Antibody Fv variants against UPF0102 protein Hhal_2103

The Fv covered a surface of UPF0102 protein Hhal_2103, from Gammaproteobacteria, made up of several strands, their neighbouring loops and part of a helix. All structures and outcomes described here were computed predictions, untested by experiment.

Target sequence: MMAPQTTRNDPRQRGQEAEERARAYLEGQGLQTLARNFRTRRGEIDLIMADGGVTVFVEVRRRSHPGYGGATASVDRRKRQRLSRAASAWLARHPGWARFDVVATDGHEVHWVRDAFREES

Starting design: VH: QVQLQQSGPRLVRPSQTLSLTCAISGDSITGENQPWSWIRQSPSRGLEWLGRTFLGREWGNDYAVSVKSRITVNPDTSRNQFTLQLNSVTPEDTALYYCAREKRRSPFFRGSYFDYWGQGTLVTVSS VL: QSALTQPASVSGSPGQSITISCTGTSSDIGYIGYVNWYQQHPDKAPKVLLYEVSKRPSGVSSRFSGSKSGNTASLTISGLQAEDQADYHCSSLDRNDRWVFGGGTKLTVL

Modelled complex:
Amino acid sequence: MMAPQTTRNDPRQRGQEAEERARAYLEGQGLQTLARNFRTRRGEIDLIMADGGVTVFVEVRRRSHPGYGGATASVDRRKRQRLSRAASAWLARHPGWARFDVVATDGHEVHWVRDAFREES
Amino acid sequence: QVQLQQSGPRLVRPSQTLSLTCAISGDSITGENQPWSWIRQSPSRGLEWLGRTFLGREWGNDYAVSVKSRITVNPDTSRNQFTLQLNSVTPEDTALYYCAREKRRSPFFRGSYFDYWGQGTLVTVSS
Amino acid sequence: QSALTQPASVSGSPGQSITISCTGTSSDIGYIGYVNWYQQHPDKAPKVLLYEVSKRPSGVSSRFSGSKSGNTASLTISGLQAEDQADYHCSSLDRNDRWVFGGGTKLTVL
């Protein structure tokens, strides 16, 4: 008995595909990948990219919900705090100027929001 | 204690390059990762930010769209100074030019202001 | 054309309060929301009065206060004094981390 053709509905695989799509899109825009899935005790960052002299911390979101437009680029405060803590840990070892970006993708289109939110304490 | 001292020619002919220098004392151009900017002021346009240099992973620049094709801002770490070059000037570039430090409280590009300014250099562009 | 719109001039009498507006767009004041105000006396460089909309650096009188709603920021000067006669400039970062300034407002104390 063969398993159904639903392996692409695996949430982990779809998340990995969204992350790789975001990374490839950003490299196509001239950014350089520095790290993926950077984790600390206090937070995690999906992608860390270089945009010339600026370090870019990227949150990747999957766009599977119709009609939510710009609201999906919004990152709630707790997530911003966790992202900011992980970013601070990175910058302690790699000093420099930085920003936070959000990339949302549905498998075909990419929505890139530069400078999507401020650091949180 | 931080002081910004400007120097450079005050008269420049049209089509030439305007060059100014800002020497920093009481601070290091590489310290604290503060951006260093040029701003000009004229009666017709008021204050106008021109561009900055900053040290991130490497030296970077940001320039105002209006001058991006003609401007260069360069650090000189050995002399603790930074420069403005504005190419192909016209009489519309006549202005009082300031250098300034952008005080930043974090590595992120926001939440800051210009806390120290040079003395100003009135540059006239005419034949 | 300045990117931020300020009235060209405003006047008030000693002891009064006045307000100077600064209107931008969703790409600057309405985006990041940081607004700075600078005071400039004749033949002097600008000096910061307020940053991050309403924060005062050390040494700036509490007579200077700031607010923001949507794309418009305001500087309020209460208890006007003769030395408040100066030019006032607003500034903000746009979405690309570029500074934009207002055209400036000349305050005359009558």

Residues were numbered sequentially along each chain, not by an antibody scheme. Binder residues are marked VH or VL, and unmarked residues are the target's. Each candidate was built on and compared with the baseline, the best design up to that point.

1. VH G56H replaced a CDR-H2 glycine that grazed Gly53, Pro95, Gly96 and Trp97. Grafting it onto the baseline loosened the predicted grip on the target, and it was dropped. No reliable pose emerged; histidine may have been too bulky for the space between the two target loops.

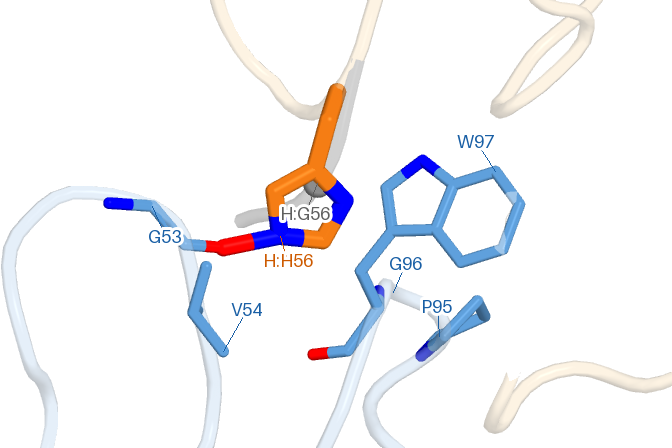
VH G56H near Gly53, Pro95 and Trp97, with the old side chain gray, the new one orange and target residues blue. These views use one predicted model apiece and draw its polar contacts as dashes; a bond that most other predictions lack is treated as absent in the text.

2. VH R57P + VL I32Y changed a CDR-H2 arginine lying against Leu34 and a CDR-L1 isoleucine that met Arg118 through packing and a backbone hydrogen bond. The pair appeared beneficial to predicted binding and became the baseline. VH Pro57 nestled against Leu34, Ala50, Gly53, Val54 and Thr55, while VL Tyr32 kept both Arg118 contacts. Elsewhere, VH Arg52 reached Trp97, and Asp115 lost both a backbone hydrogen bond from VL Tyr31 and the nearby like charge of VL Asp97. Proline's compact ring plausibly suited its largely nonpolar patch, though neither replacement was tried alone.

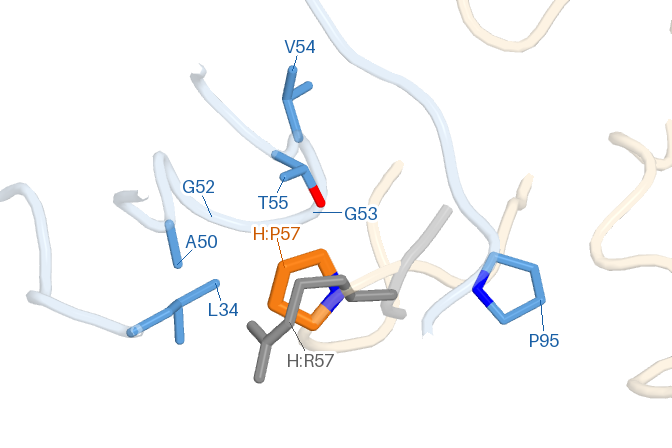
VH R57P beside Leu34, Ala50, Gly53, Val54 and Thr55.

3. VH F54T replaced a CDR-H2 phenylalanine resting on Gly53, Val54 and Trp97. It seemed to leave computed affinity far lower, so the baseline stood. The complex could not be placed with confidence. Small, polar threonine probably could not cover the hydrophobic surface that the ring had spanned.

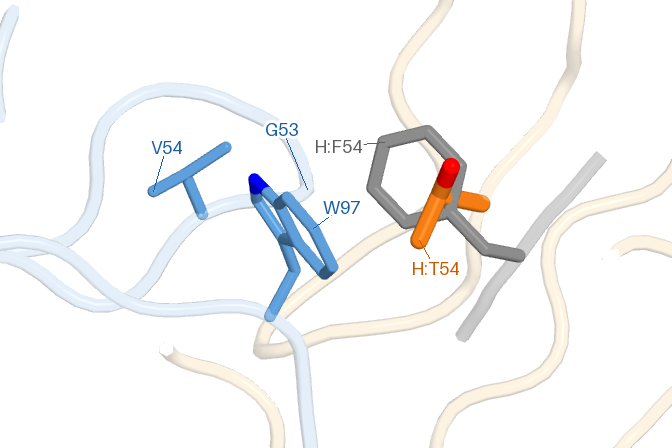
VH F54T with Gly53, Val54 and Trp97.

4. VH F54L put leucine in place of the same ring on Gly53, Val54 and Trp97. Modelled binding deteriorated sharply versus the baseline, and phenylalanine stayed. There was no dependable pose, but the result suggested that hydrophobicity alone could not substitute for a broad, flat aromatic face.

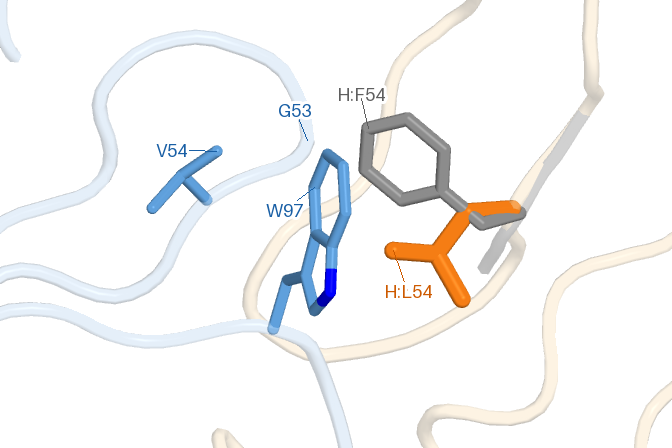
VH F54L laid onto the baseline's pose, by Gly53, Val54 and Trp97.

5. VH F109Y + VL Y32L altered a CDR-H3 phenylalanine that by then had no lasting target contact, and the tyrosine against Arg118. The pair had essentially no effect on predicted binding and was not kept. VH Tyr109 only brushed Trp97, and VL Leu32 only brushed Arg118, implying that close contact with that arginine contributed little.

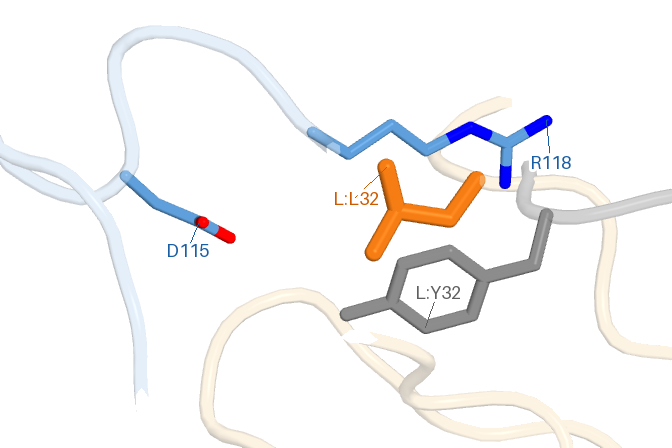
VL Y32L near Asp115 and Arg118.

6. VL Y32L + VL D97S replaced the tyrosine on Arg118 and a CDR-L3 aspartate that skimmed the target's Trp97. Grafting them onto the baseline greatly loosened its modelled grip, and both were dropped. No trustworthy pose resulted. Since VL Y32L had been tolerated in candidate 5, suspicion fell on the serine or the combination, although the aspartate's faint contact did not explain the loss.

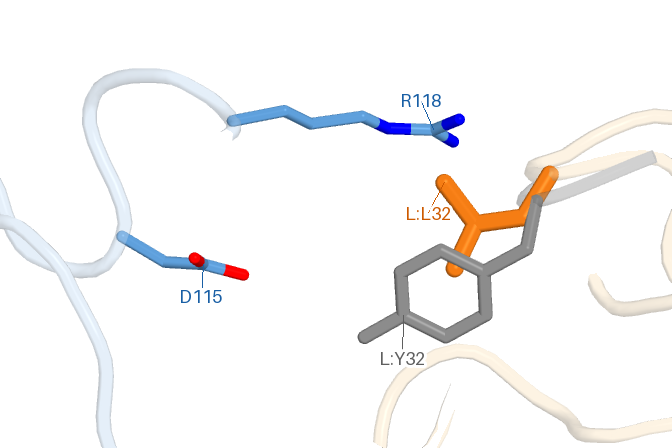
VL Y32L laid onto the baseline's pose, by Asp115 and Arg118.

7. VH F109Y, on its own, added a hydroxyl to a ring with no regular partner on the target. It appeared inconsequential for predicted binding, and the baseline remained. The tyrosine found no steady contact either, which probably left the hydroxyl nothing to improve or disturb.

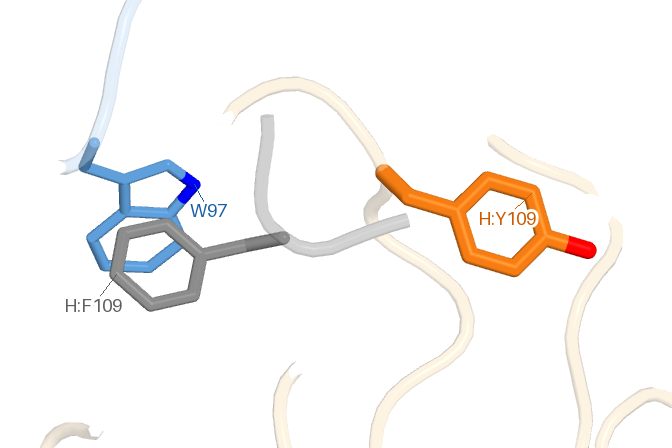
VH F109Y with Trp97.

8. VH F108R replaced a CDR-H3 phenylalanine seated against Ala98, Arg99, Phe100 and Glu119. It seemed to leave expected affinity much lower and was not adopted. The binding pose was uncertain. Despite the nearby negative charge of Glu119, a flexible, charged side chain was probably a poor substitute for the ring's nonpolar packing.

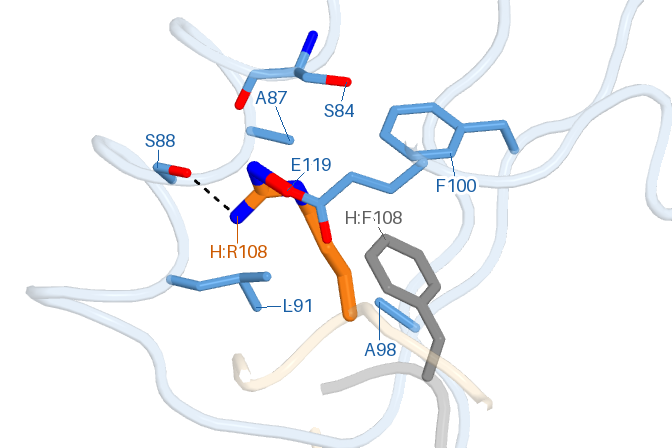
VH F108R among Leu91, Ala98, Phe100 and Glu119.

9. VH R52F + VH R104L exchanged two arginines, the first in CDR-H2 lying on Trp97, the second in CDR-H3 just reaching Gly96 and Trp97. Predicted binding deteriorated steeply versus the baseline, so neither was retained. No clear pose was obtained. Disturbed packing around Trp97 was a possible cause, but the two effects could not be separated.

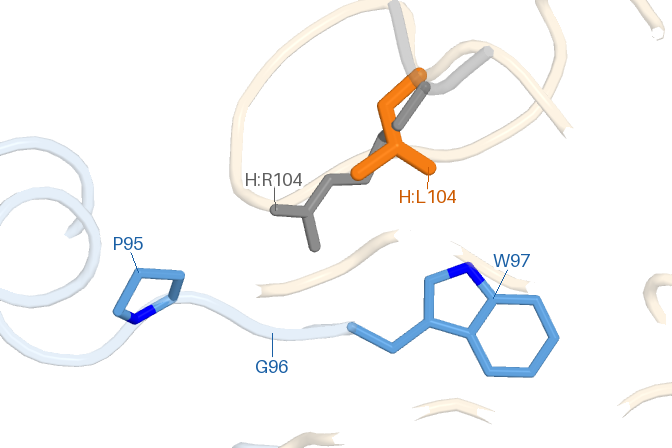
VH R104L laid onto the baseline's pose, by Pro95, Gly96 and Trp97.

10. VH F54N substituted asparagine for the ring covering Gly53, Val54 and Trp97. It greatly weakened computed binding and was discarded. The Fv had no well-defined placement. Like threonine and leucine, the small amide lacked the aromatic surface that this patch seemed to require.

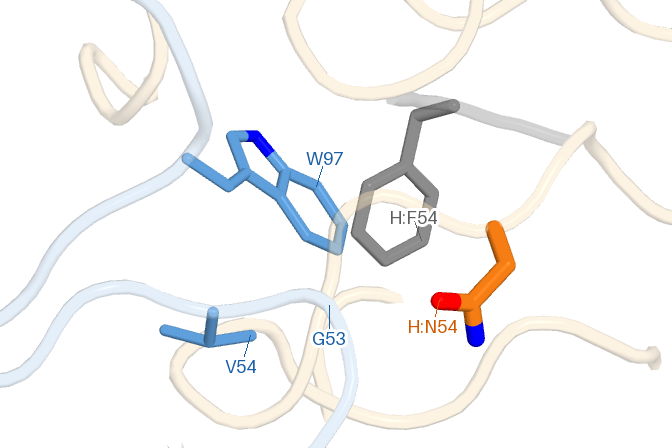
VH F54N laid onto the baseline's pose, by Gly53, Val54 and Trp97.

11. VH G56L + VL Y32Q changed the glycine lightly touching Gly53, Pro95 and Gly96, and the tyrosine contacting Arg118. Grafting the pair onto the baseline left its predicted grip far looser, and neither was carried forward. No reliable pose was found. Crowding at VH position 56 would fit the histidine result, though a contribution from the glutamine could not be excluded.

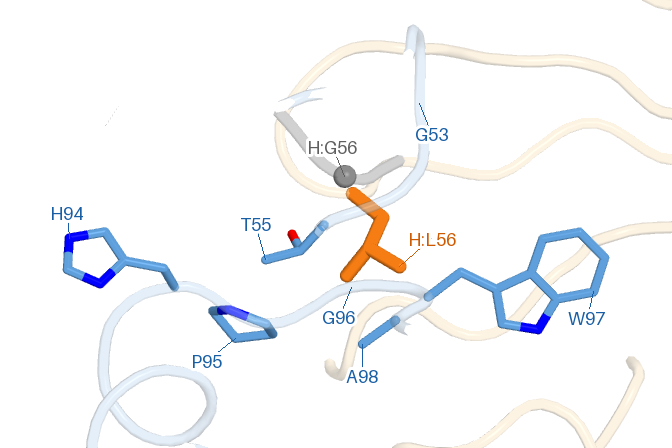
VH G56L laid onto the baseline's pose, by Gly53, Pro95, Gly96 and Trp97.

12. VH R104Y replaced the CDR-H3 arginine in glancing contact with Gly96 and Trp97. It appeared highly beneficial to modelled binding and entered the baseline. The tyrosine lay against both residues and hydrogen-bonded to the Gly96 backbone. A rigid ring tipped with a hydroxyl likely suited a loop offering both an aromatic side chain and accessible backbone.

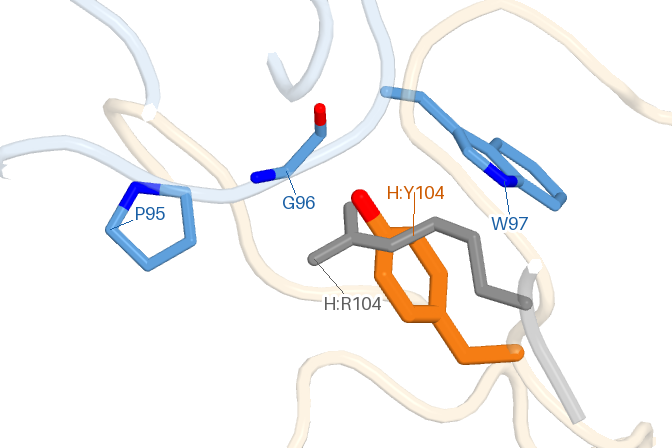
VH R104Y with Pro95, Gly96 and Trp97.

13. VH P35G replaced a CDR-H1 proline leaning on Trp97. It seemed to leave predicted affinity lower, so proline stayed. Glycine made no persistent contact. Although VH Glu32 now met Pro95, VH Asn33 and VH Tyr104 lost their packing against Gly96, and the tyrosine's hydrogen bond disappeared. Proline may have both supplied contact surface and held its neighbours in position.

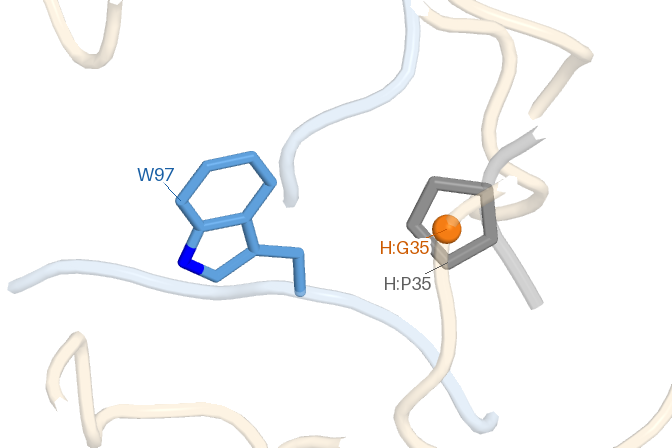
VH P35G with Trp97.

14. VH E58L replaced a CDR-H2 glutamate that sat against Gly52. Computed binding improved over the baseline, and the replacement was carried forward. Leucine contacted Ala50 as well as Gly52, with which it formed a backbone-to-backbone hydrogen bond. VH Asn33 gained a hydrogen bond to the Pro95 backbone, while VH Pro57 lost touch with Thr55. A nonpolar side chain probably matched these small, uncharged residues better than a carboxylate did.

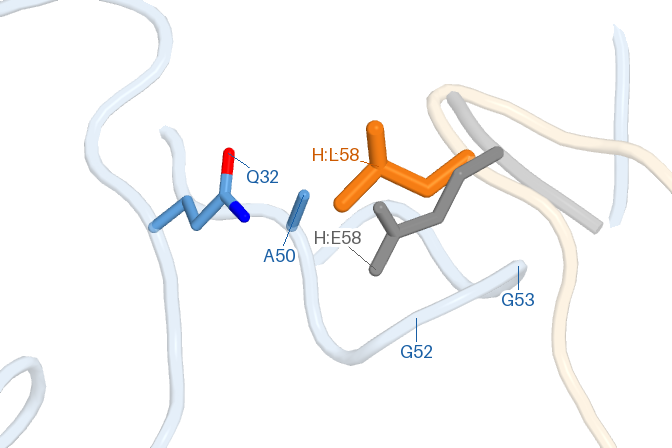
VH E58L near Gln32, Ala50, Gly52 and Gly53.

15. VH F54L was applied to the updated baseline, where the phenylalanine still lay across Gly53, Val54 and Trp97. It severely weakened predicted binding and was dropped. The pose was again unresolved, suggesting that the contacts gained elsewhere could not make up for the ring.

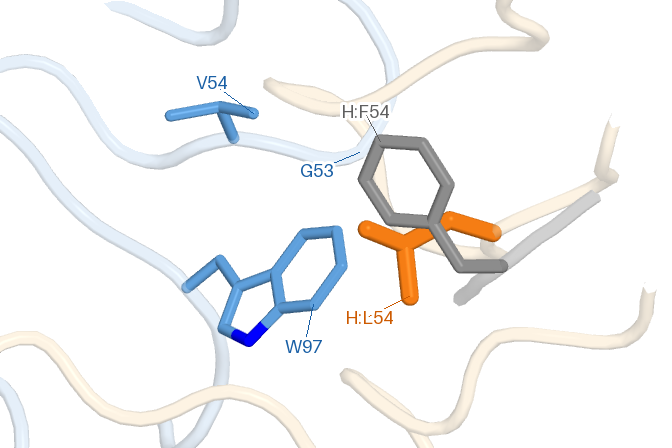
VH F54L laid onto the baseline's pose, beside Gly53, Val54 and Trp97.

16. VH P57V + VH Y104V replaced the proline on Leu34, Ala50, Gly53 and Val54, and the tyrosine on Gly96 and Trp97. Grafting both onto the baseline greatly loosened its expected grip, and they were set aside. No convincing pose emerged. Valine had neither proline's backbone constraint nor tyrosine's reach and hydroxyl, so either loss or both could have mattered.

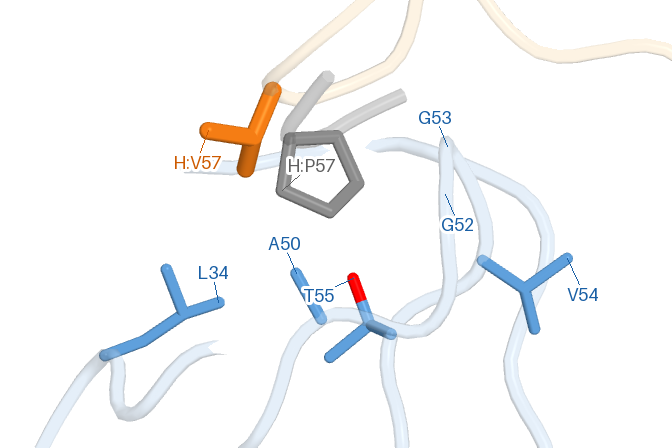
VH P57V near Leu34, Ala50, Gly53 and Val54.

17. VL Y32G removed a side chain that by this stage only grazed Asp115. It appeared inconsequential for modelled binding, and the baseline was kept. Glycine had no sustained contact, consistent with a peripheral position that tolerated very different side chains.

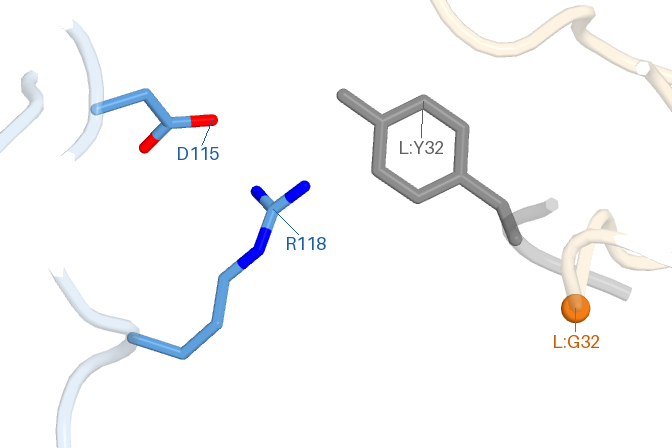
VL Y32G near Asp115 and Arg118.

The best design overall was candidate 14, carrying VH R57P + VH E58L + VH R104Y + VL I32Y. Its predicted binding was far better than that of the starting design, and its interface was modelled with confidence.

Final design: VH: QVQLQQSGPRLVRPSQTLSLTCAISGDSITGENQPWSWIRQSPSRGLEWLGRTFLGPLWGNDYAVSVKSRITVNPDTSRNQFTLQLNSVTPEDTALYYCAREKYRSPFFRGSYFDYWGQGTLVTVSS VL: QSALTQPASVSGSPGQSITISCTGTSSDIGYYGYVNWYQQHPDKAPKVLLYEVSKRPSGVSSRFSGSKSGNTASLTISGLQAEDQADYHCSSLDRNDRWVFGGGTKLTVL

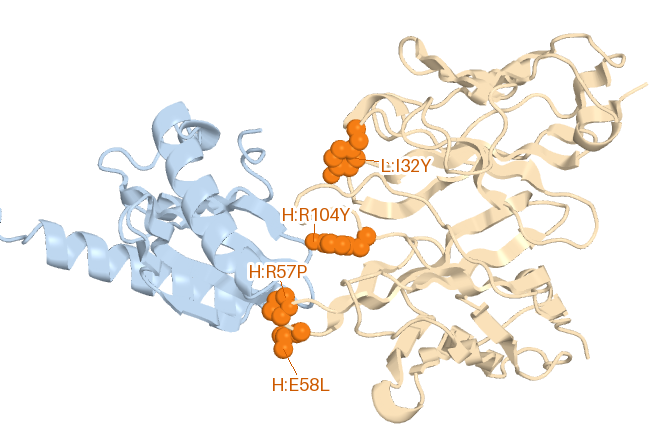
The whole final complex, with the target pale blue, the binder pale orange and side chains that differ from the start as orange spheres.

The predictions favored a binder that surrounded Trp97, here with VH Pro35, VH Arg52, VH Phe54, VH Glu102, VH Tyr104 and VH Arg110. Aromatic side chains were preferred at three positions: VH Phe54 across Val54 and Trp97, VH Tyr104 with its bond to the Gly96 backbone, and VH Phe108 against Phe57, Leu91 and Phe100. VH Pro107 and VH Arg110 also hydrogen-bonded to the Ala98 backbone, though neither was varied. The patch around Leu34, Ala50 and Gly52 favored nonpolar partners, namely VH Leu58 and probably VH Pro57.

VH position 109 and VL position 32 seemed to carry little of the interface. The predictions argued against smaller, nonaromatic residues at VH 54, arginine at VH 108, glycine at VH 35 and bulky replacements for VH Gly56.